# Reshaping an Antibody Interface on a DUF2442 Domain Protein

The surface covered here is mostly a set of neighboring strands, rich in acidic and basic side chains with greasy patches between them, plus a helix end and the loop after it. It belongs to a DUF2442 domain-containing protein from Sphingomonadaceae. The binder is an antibody Fv, whose heavy-chain and light-chain loops share that surface.

Structures and binding outcomes alike are computed from predicted interfaces; nothing here has been measured.

Target: MIVPLDHTICDVRFERRSLCVELGDGRLLCAPLEWFPILNAAKAGQLDGFEIAGDGLSISWPDLGETVSSDFLLARRTGSEKML

Starting binder: VH: DVQLVESGGGLVQPGGSRKLSCSASGFTFSRYRMHWVRQAPEKGLEWVAYISRGGLRTYYADTVKGRFTISRDDPKNTLFLQMTSLRSEDTAMYYCVRESTSSYYEGKIFWGQGTTLTVSS VL: DIVMTQATSSVPVTPGESVSISCRSSKSDLFDDDDSQLYWFLQRPGQSPQLLIYRASNRASGVPDRFSGSGSGTAFTLTISRLEAEDVGVYYCMQETFRGFTFGAGTKLELK

Computed backbone of the complex, before any changes:
């Protein structure tokens, strides 16, 4: 199946001490929480407090003051990219 | 207390339509991933559908793809399953299931009470 | 696609005995052999399923220590020591994936 590129964030999960994000085009991007010291130190309940931006291009944790964009994840990816 | 209460089941004729509802309380509904899981009489559990936080991603079992639509209304704390083109094999107890975003250490999967759908002439 | 296989559909049991239930998956999830996605549920007659074990071997809150889970990779076992009459019902294994849940067919424990 061929899908158009779509960098919007459609799903967020926390697995194996990683932030995992599914993009609109079906790619799964995972980054270690160690890349985000504030998230790495946060408790599970605090991690669940994220919001996906209206344009779908970033995730923010208002109570933690952290933001992660899909472009940052794409620029830093290290082979964790998968199609779902 | 955390509660998930399904409704909208009952008797439907083959080829008919039905919309199931799941009313959530006792937790922040918008922060959870949600599923429908069904169980035919004297049969095992079958996953049916998934919806992400915010409703931006959905997935369906092949057996229902194209006939069922999962949706959520976060302001009303309600999950839905719109079913069309119902068949006798859709007869089952339907459960609303809550999944936390980080289930790694807590293993938190919470099941509703279920609502029964019977598809019969 | 992952298929979860519980080879035994029914086991007649007597209170006080020990029982083991097996579950096999057709392959590991996306992150190698990460067992953190394997769950066990008990469904007692007339009730919704109840979580017993998460991450293959961790008991959920309130679950008696006579329940234990083991295994890794593609082979998993639930063991019930000193079985009680209230332990009868259907036991399901489940693997969580990025696309949903995959359940085993269930193993029913019933009194002899």
């Amino acid at each position: 199946m061929i899908v158009p590129l779509d960098h919007t964030i459609c799903d967020v999960r926390f697995e194996r001490r990683s932030l995992c994000v599914e993009l609109g085009d079906g790619r799964l991007l995972c980054a270690p929480l160690e890349w985000f010291p504030i998230l790495n130190a946060a408790k599970a309940g605090q991690l669940d407090g994220f919001e996906i931006a209206g344009d779908g291009l970033s995730i923010s944790w208002p109570d933690l003051g952290e933001t992660v964009s899909s472009d940052f994840l794409l620029a830093r990816r290290t082979g964790s990219e998968k199609m779902l | 207390d955390v509660q998930l209460v399904e409704s909208g089941g009952g008797l439907v004729q083959p080829g008919g339509s039905r919309k199931l509802s799941c009313s959530a309380s006792g937790f922040t509904f918008s922060r959870y991933r949600m599923h429908w899981v069904r169980q035919a009489p004297e049969k095992g559990l079958e996953w049916v559908a998934y919806i992400s936080r915010g409703g931006l991603r959905t997935y369906y079992a092949d057996t229902v793809k194209g006939r069922f639509t999962i949706s959520r209304d976060d302001p009303k704390n309600t999950l839905f399953l719109q079913m069309t083109s119902l068949r006798s094999e859709d007869t089952a107890m339907y459960y609303c299931v809550r999944e936390s975003t980080s289930s790694y250490y807590e293993g938190k999967i919470f099941w509703g009470q279920g609502t029964t759908l019977t598809v019969s002439s | 696609d992952i298929v979860m296989t519980q080879a035994t559909s029914s086991v007649p049991v007597t209170p006080g005995e020990s029982v083991s239930i097996s579950c096999r998956s057709s392959k590991s999830d996306l992150f190698d052999d990460d067992d953190s996605q394997l769950y066990w549920f008990l469904q007692r007659p007339g009730q919704s399923p109840q979580l017993l074990i998460y991450r293959a071997s961790n008991r959920a809150s309130g679950v008696p220590d006579r329940f234990s889970g083991s295994g890794s990779g593609t082979a998993f076992t639930l063991t019930i020591s000193r079985l009680e009459a209230e332990d009868v019902g259907v036991y399901y294994c489940m693997q969580e994936t990025f696309r949903g849940f995959t359940f085993g067919a269930g193993t029913k424990l019933e009194l002899k």

Residues are numbered sequentially along each chain as shown. Each mutant is compared with the running best, which at first is the starting binder.

## Heavy-chain p.Tyr50Phe + p.Arg53Lys, light-chain p.Leu30Trp

Heavy-chain Tyr50 hydrogen-bonds to target Asp11. Heavy-chain Arg53 reaches the target backbone at Asp48 and Phe50 and packs against Phe50, while light-chain Leu30 only grazes Leu28, Lys82 and Leu84.

Record for this triple mutant. Predicted outcome: a large loss of affinity. Lys53 keeps the old contacts and Trp30 gains packing on Leu28, but Phe50 of the binder merely skims Asp11. Phenylalanine has no hydroxyl to replace the lost bond, a plausible contributor, though the mutations are not separated.

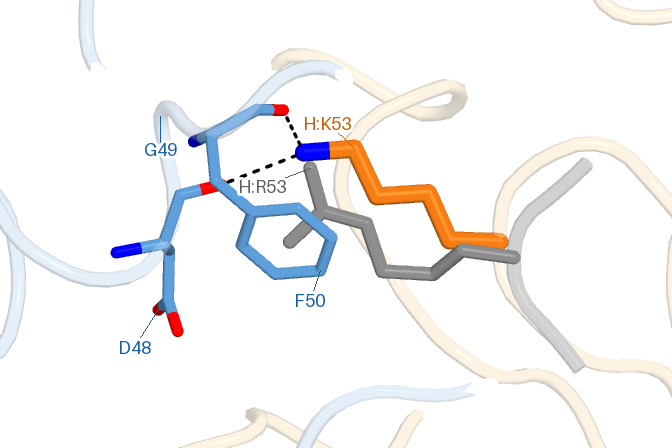
Heavy-chain p.Arg53Lys near target Asp48, Gly49 and Phe50, with the old side chain gray, the new one orange and the target residues blue. Only one of the repeated predictions is pictured each time, with dashes for its possible hydrogen bonds; the text follows the consensus of the predictions, so the two can differ.

## Heavy-chain p.Thr101Tyr

Heavy-chain Thr101 sits in the third heavy-chain loop, against target Arg13, Phe14 and Phe50.

Quick pass on p.Thr101Tyr: it is predicted to hurt binding. Tyr101 hydrogen-bonds to Asp11, packs on Val12 and Phe50, and bonds to Asp48 through its backbone. These contacts look at least as rich as before, so they don't explain the result.

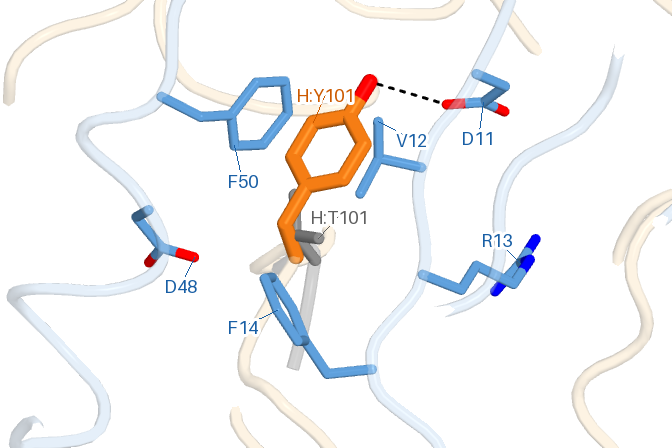
Heavy-chain p.Thr101Tyr with target Asp11, Val12, Arg13, Phe14, Asp48 and Phe50.

## Heavy-chain p.Arg31Glu + p.Leu56Tyr

Heavy-chain Arg31 lies loosely beside target Gly45, Asp48 and Gly49, and heavy-chain Leu56 packs on Cys10.

According to the prediction, this pair makes the binder much worse at holding the target. The model finds no placement it trusts, so new contacts can't be read. Glu31 would bring negative charge toward Asp48, which may contribute, but Tyr56 changes at the same time.

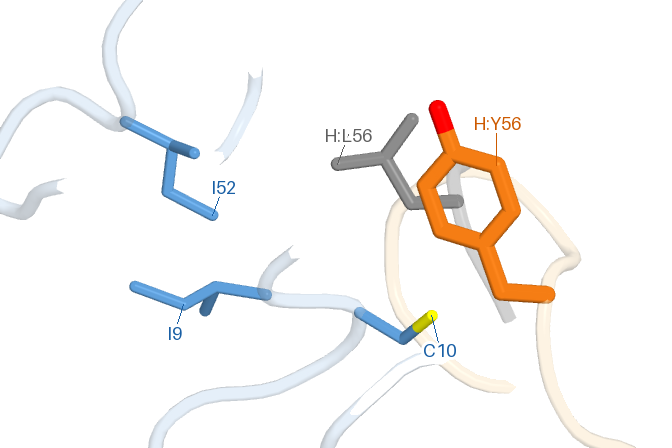
Heavy-chain p.Leu56Tyr with target Ile9, Cys10 and Ile52.

## Heavy-chain p.Arg53Leu + p.Tyr59Lys + p.Tyr104Trp

Arg53 holds the backbone of target Asp48 and Phe50, Tyr59 hydrogen-bonds to and packs on Glu22, and Tyr104 lightly brushes Phe14 and Arg16.

Versus the running best, this triple mutant is predicted to bind much worse. Leu53 packs on Phe50 and Ile52, Lys59 finds no lasting partner, and Trp104 packs on Phe14 and Glu15. Leucine's nonpolar side chain can't replace arginine's hydrogen bonds, which is one likely cost among three combined changes.

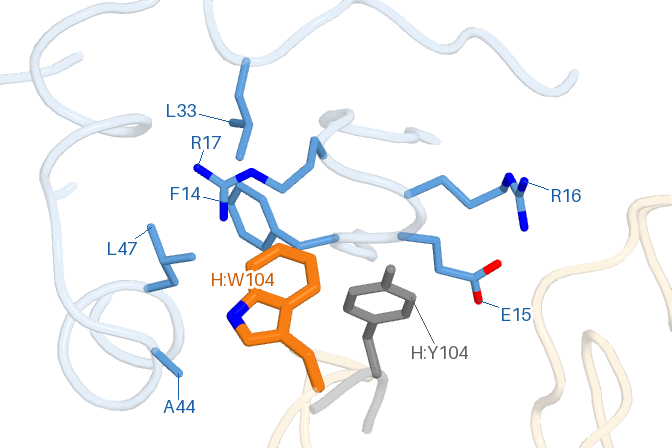
Heavy-chain p.Tyr104Trp with target Phe14, Glu15, Arg16, Arg17, Leu33, Ala44 and Leu47.

## Heavy-chain p.Arg57Phe

Heavy-chain Arg57 forms a salt bridge with target Glu22, hydrogen-bonds to the backbone of Leu23 and Gly24, and packs on Cys10 and Glu22.

Taken on its own, p.Arg57Phe appears to disfavor binding strongly, by prediction. Phe57 keeps only the packing on Cys10, and neighboring Ser52 and Tyr59 also lose hydrogen bonds. The likely reason is charge: phenylalanine has none to offer Glu22.

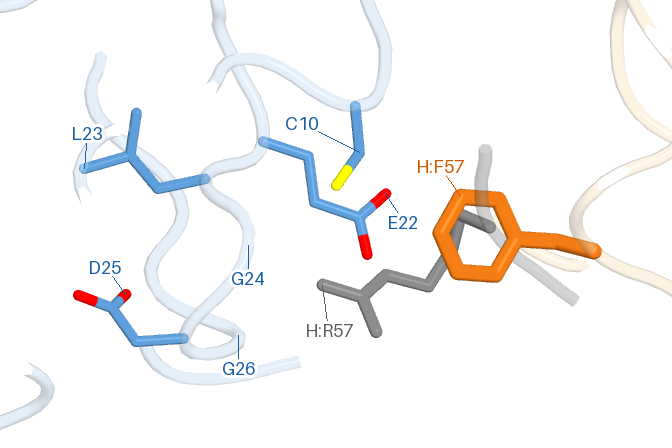
Heavy-chain p.Arg57Phe with target Cys10, Glu22, Leu23, Gly24, Asp25 and Gly26.

## Heavy-chain p.Arg53Lys, light-chain p.Phe98Asp

Arg53 holds the Asp48 and Phe50 backbone as before. Light-chain Phe98 packs on target Arg13, Glu15, Leu28 and Leu84.

It is this pair that is being evaluated, and the resulting binder is predicted to be a much looser binder of the target than the running best. Lys53 again keeps the arginine's contacts. Asp98 retains packing on Leu84 and gains a backbone bond to Arg13, but places its charge near Glu15. Like charges and a lost aromatic ring probably hurt, though the pair isn't split.

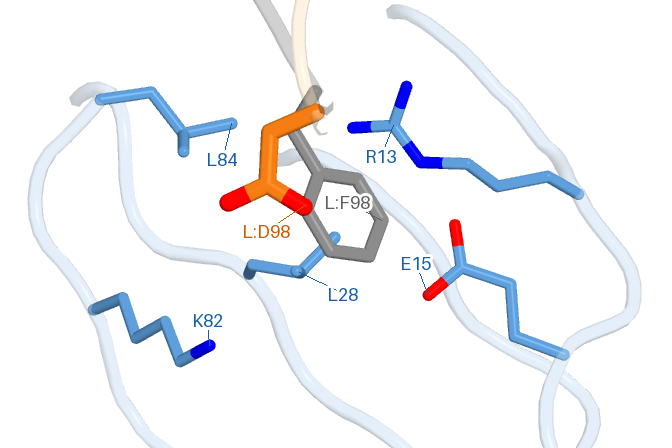
Light-chain p.Phe98Asp with target Arg13, Glu15, Leu28, Lys82 and Leu84.

## Heavy-chain p.Arg31Leu + p.Ser52Arg + p.Tyr59Ser

Arg31 sits loosely near target Asp48. Ser52 hydrogen-bonds to the backbone of Cys10 and packs on Asp11, and Tyr59 engages Glu22.

Record for this triple mutant. Predicted outcome: a large loss of affinity. The modelled complex is too uncertain to show where the new side chains go, so the contacts can't explain the drop or divide it among the mutations.

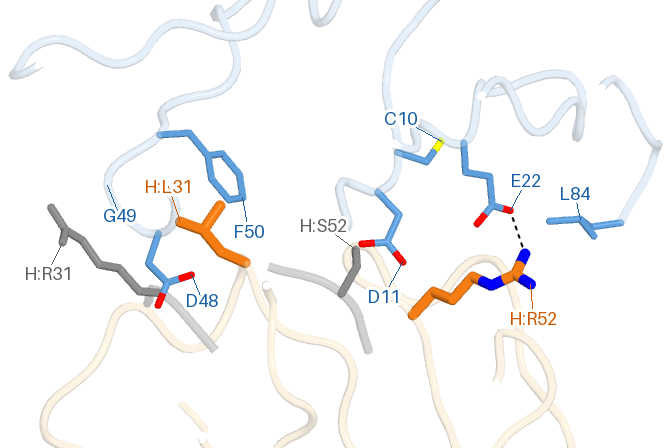
Heavy-chain p.Ser52Arg and p.Arg31Leu with target Cys10, Asp11, Glu22, Asp48, Gly49, Phe50 and Leu84.

## Heavy-chain p.Ser102Ala + p.Tyr105Arg

Heavy-chain Ser102 packs on target Phe14, while heavy-chain Tyr105 has only a marginal touch on Arg17.

Quick pass on this pair: it is predicted to help binding, and both mutations carry forward. Ala102 now packs on Ala44 and Leu47. Arg105 also packs on Leu47 and hydrogen-bonds to the backbone of Asn40. A small nonpolar residue and a long polar one plausibly suit this helix, but their shares are unknown.

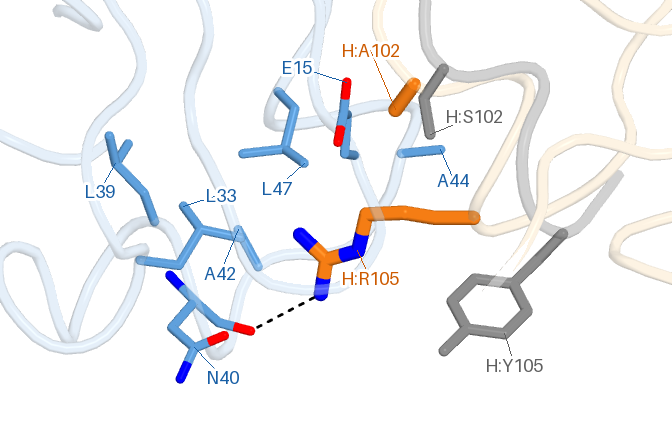
Heavy-chain p.Tyr105Arg and p.Ser102Ala with target Glu15, Leu33, Leu39, Asn40, Ala42, Ala44 and Leu47.

## Heavy-chain p.Ser52Lys + p.Tyr104Trp, light-chain p.Phe31Leu

Ser52 bonds to the Cys10 backbone and packs on Asp11. Tyr104 now packs on target Glu15 and Arg16, and light-chain Phe31 packs on Cys30 and Ser80 with a backbone bond to Glu15.

According to the prediction, this triple mutant is much worse at holding the target. Lys52 forms salt bridges with Asp11 and Glu22, Trp104 repeats the tyrosine's packing, and Leu31 keeps only Cys30. Meanwhile Tyr50 loses Asp11 and Arg57 loses packing on Glu22. The larger, charged lysine may disturb these neighbors, though the other changes could matter too.

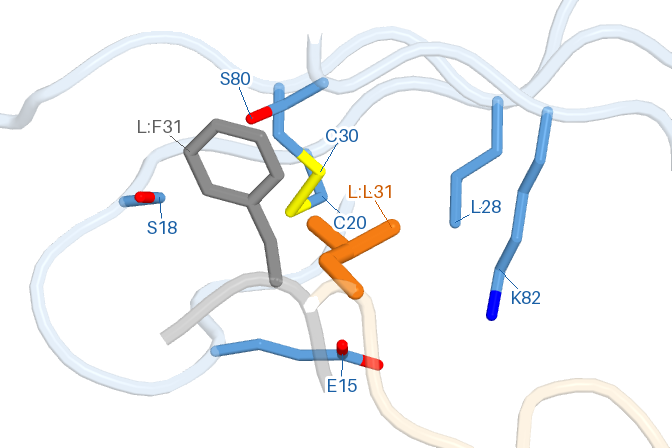
Light-chain p.Phe31Leu with target Glu15, Ser18, Cys20, Leu28, Cys30, Ser80 and Lys82.

## Heavy-chain p.Thr101Pro

Thr101 now packs on target Val12, Arg13, Phe14 and Phe50, with backbone bonds to Phe14 and Asp48.

Versus the running best, p.Thr101Pro is predicted to bind worse. Pro101 keeps the Phe14 bond and packs on Asp48 and Phe50, but its backbone bond to Asp48 disappears. Proline's ring limits backbone hydrogen bonding, a likely part of the cost.

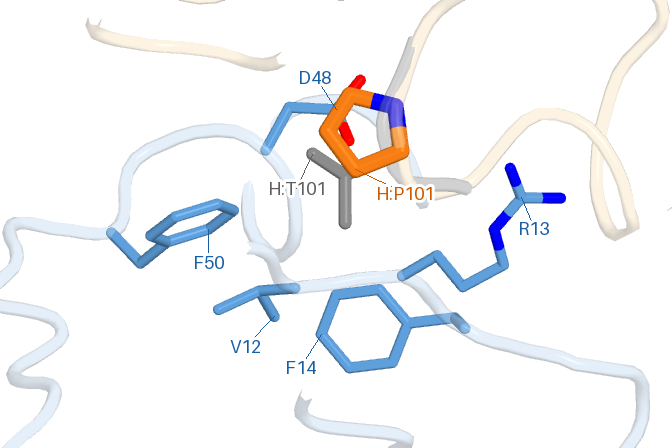
Heavy-chain p.Thr101Pro with target Val12, Arg13, Phe14, Asp48 and Phe50.

## Heavy-chain p.Ser52Val + p.Arg105Leu, light-chain p.Phe98Trp

Ser52 holds the Cys10 backbone, Arg105 holds the Asn40 backbone, and light-chain Phe98 packs across a broad patch from target Asp11 to Leu84.

Taken as a set, these mutations appear to disfavor binding in the prediction. Val52 still packs on Asp11 and Leu105 on Ala44, while Trp98 covers much of the same patch and hydrogen-bonds to Glu15. The two nonpolar heavy-chain replacements give up hydrogen bonds, a probable cost; the tryptophan can't be judged separately here.

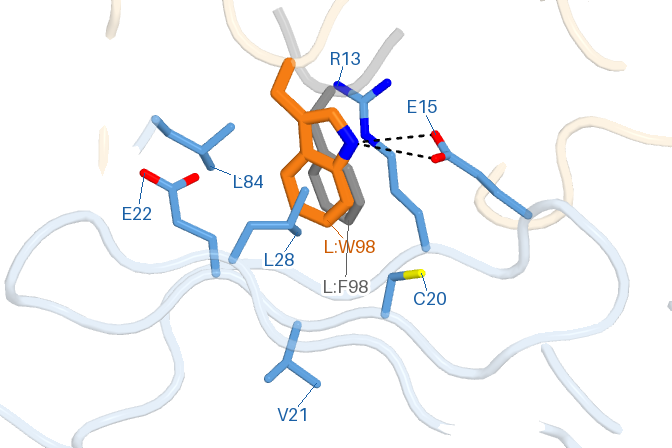
Light-chain p.Phe98Trp with target Arg13, Glu15, Cys20, Val21, Glu22, Leu28 and Leu84.

## Heavy-chain p.Arg53Val, light-chain p.Phe31Gln

Arg53 bonds to the backbone of target Asp48 and Phe50. Light-chain Phe31 packs on Cys30 and Ser80 and has a backbone bond to Glu15.

It is this pair that is being evaluated, and the resulting binder is predicted to be looser on the target than the running best. Val53 retains only packing on Phe50, and Gln31 settles on nothing. Losing arginine's polar reach and phenylalanine's aromatic surface probably both count, in unknown proportion.

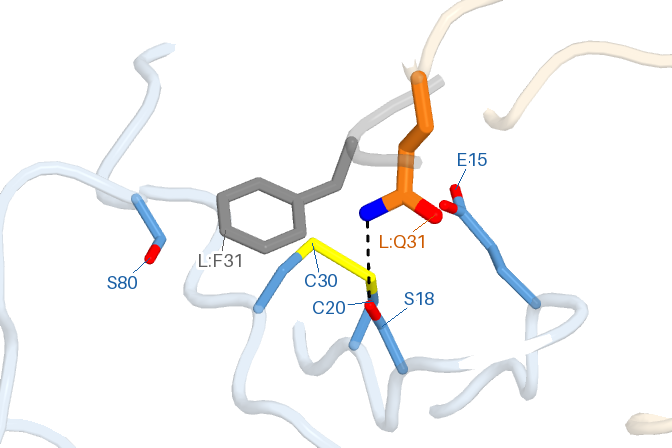
Light-chain p.Phe31Gln with target Glu15, Ser18, Cys20, Cys30 and Ser80.

## Light-chain p.Asp34Gly + p.Glu96Lys + p.Phe98Trp

Light-chain Asp34 forms a salt bridge with target Arg17, Glu96 hardly meets Arg13, and Phe98 packs across its broad patch.

Record for this triple mutant. Predicted outcome: a gain of affinity, so all three mutations carry forward. Gly34 and Lys96 make no lasting contact. Trp98 keeps most of the packing, hydrogen-bonds to Glu22 and adds a backbone bond to Arg13. Tryptophan can combine aromatic packing with a polar contact, which may help, but the gain belongs to the set.

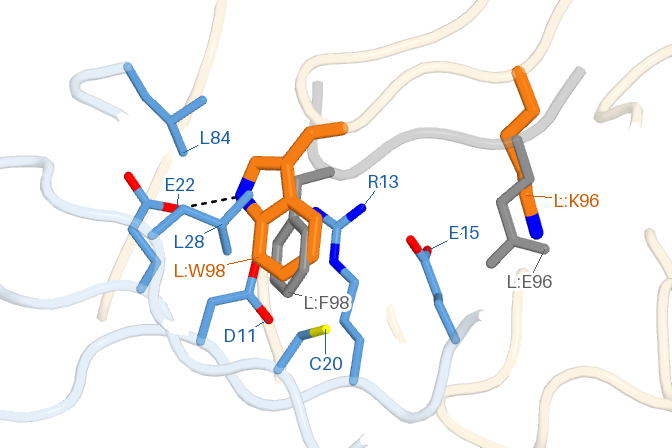
Light-chain p.Phe98Trp and p.Glu96Lys with target Asp11, Arg13, Glu15, Cys20, Glu22, Leu28 and Leu84.

## Heavy-chain p.Arg31Gln + p.Ser52Arg

Arg31 now packs on target Asp48, and Ser52 keeps its place at Cys10 and Asp11.

Quick pass on this pair: it is predicted to hurt binding badly. Gln31 only skims Asp48. Arg52 forms salt bridges with Asp11 and Glu22, yet Arg57 loses packing on Glu22 and light-chain Trp98 loses its bond there. The bulky newcomer may be displacing established partners, though Gln31 also changes the charge.

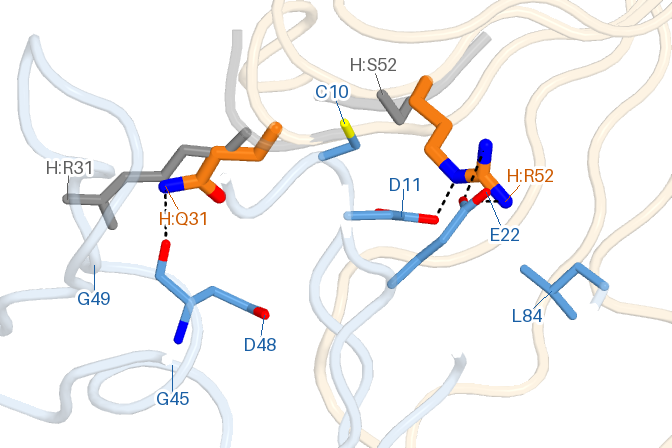
Heavy-chain p.Ser52Arg and p.Arg31Gln with target Cys10, Asp11, Glu22, Gly45, Asp48, Gly49 and Leu84.

## Heavy-chain p.Tyr59Arg, light-chain p.Arg99Trp

Tyr59 hydrogen-bonds to and packs on target Glu22; light-chain Arg99 has no lasting contact.

According to the prediction, this pair makes the binder worse at holding the target. Arg59 forms a salt bridge with Glu22 and Trp99 packs on Leu84, but Ser52 loses the Cys10 backbone and Tyr50 loses a bond to Arg13. Those losses may outweigh the gains; the contacts don't settle which mutation is responsible.

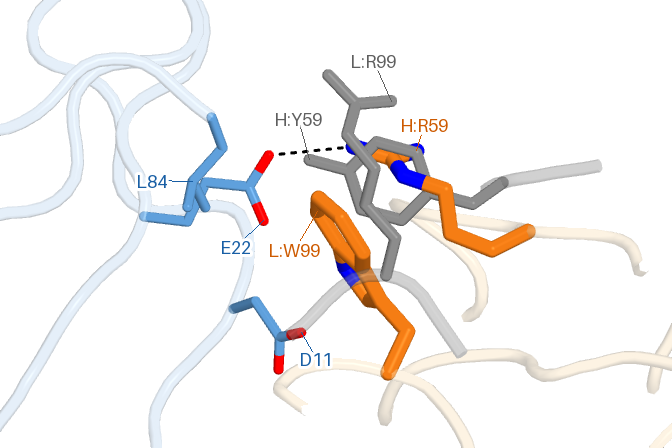
Heavy-chain p.Tyr59Arg and light-chain p.Arg99Trp with target Asp11, Glu22 and Leu84.

## Light-chain p.Asp33Gly

Light-chain Asp33 packs on target Arg16 and forms a salt bridge with it.

Versus the running best, p.Asp33Gly is predicted to bind about equally well, and the running best stays unchanged. Gly33 scarcely meets Arg16, while heavy-chain Ala102 gains packing and a backbone bond at Phe14. The lost charge pairing may be offset there, or may contribute little.

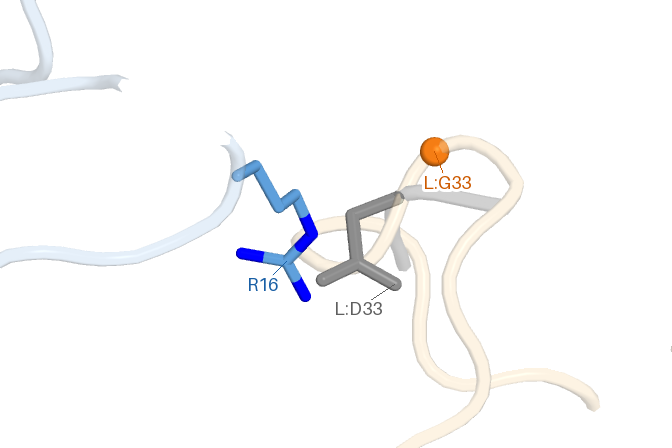
Light-chain p.Asp33Gly with target Arg16.

## Heavy-chain p.Tyr104Gly

Heavy-chain Tyr104 packs on target Glu15, Arg17 and Leu33 and shares a backbone bond with Phe14.

Taken on its own, p.Tyr104Gly appears to favor binding, by prediction, and it carries forward. Gly104 makes no lasting contact itself. Elsewhere, heavy-chain Glu99 gains a salt bridge with Arg13, Leu56 packs on Ile52 and Thr101 packs on Asp48. Removing the bulky side chain may let the neighboring residues settle better.

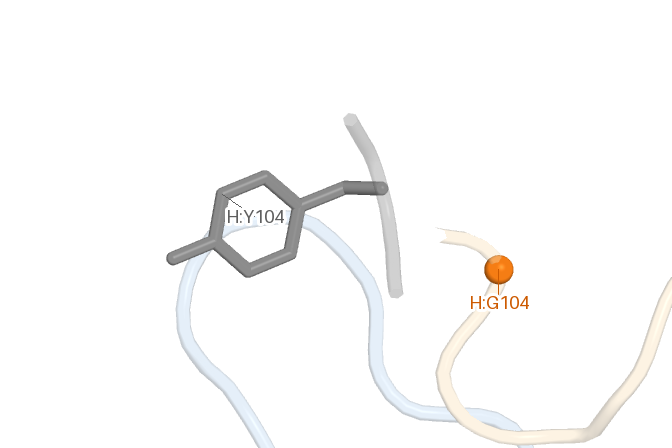
Heavy-chain p.Tyr104Gly with the old binder laid onto the new pose, where no target residue is close enough to be drawn.

## The resulting binder

The overall best carries heavy-chain p.Ser102Ala + p.Tyr104Gly + p.Tyr105Arg and light-chain p.Asp34Gly + p.Glu96Lys + p.Phe98Trp. It is predicted to bind far better than the starting binder.

Final binder: VH: DVQLVESGGGLVQPGGSRKLSCSASGFTFSRYRMHWVRQAPEKGLEWVAYISRGGLRTYYADTVKGRFTISRDDPKNTLFLQMTSLRSEDTAMYYCVRESTASGREGKIFWGQGTTLTVSS VL: DIVMTQATSSVPVTPGESVSISCRSSKSDLFDDGDSQLYWFLQRPGQSPQLLIYRASNRASGVPDRFSGSGSGTAFTLTISRLEAEDVGVYYCMQKTWRGFTFGAGTKLELK

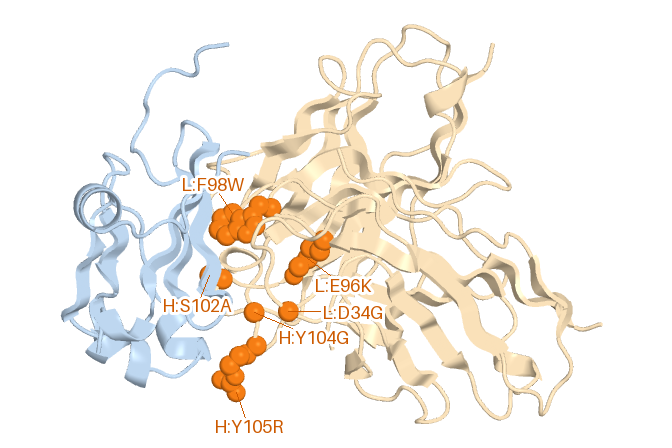
The whole complex, with the target pale blue, the binder pale orange and the side chains that differ from the start shown as orange spheres.

## What this target wants from a binder

The predictions favor keeping heavy-chain Arg57, whose charge and hydrogen bonds serve Glu22 and the backbone beside it; its replacement is the clearest large loss from a single mutation. Around it, they favor a small polar Ser52 at Cys10 and Asp11, with Tyr50 and Tyr59 as hydrogen-bonding aromatics. Lysine, arginine and valine at 52 all appear in losing sets, even when new salt bridges form, but never alone.

Near Asp48 and Phe50, a long, basic, hydrogen-bonding side chain looks best at heavy-chain 53. Lysine preserves arginine's contacts there, but its effect is never isolated. Arg31 also seems worth keeping beside Asp48. Thr101 is better supported, since tyrosine and proline each lose alone.

In the same loop, glycine at 104 is favored on its own, while alanine at 102 and arginine at 105 are favored only as a pair.

On the light chain, position 98 wants a large aromatic residue over the Arg13, Leu28 and Leu84 patch. Tryptophan belongs to one winning set and one losing set, so its own effect stays open. Phe31 is best left aromatic, and Asp33 appears dispensable.

Above all, the predictions warn against acids facing Glu15 or Asp48, and against trading a working network for one new contact.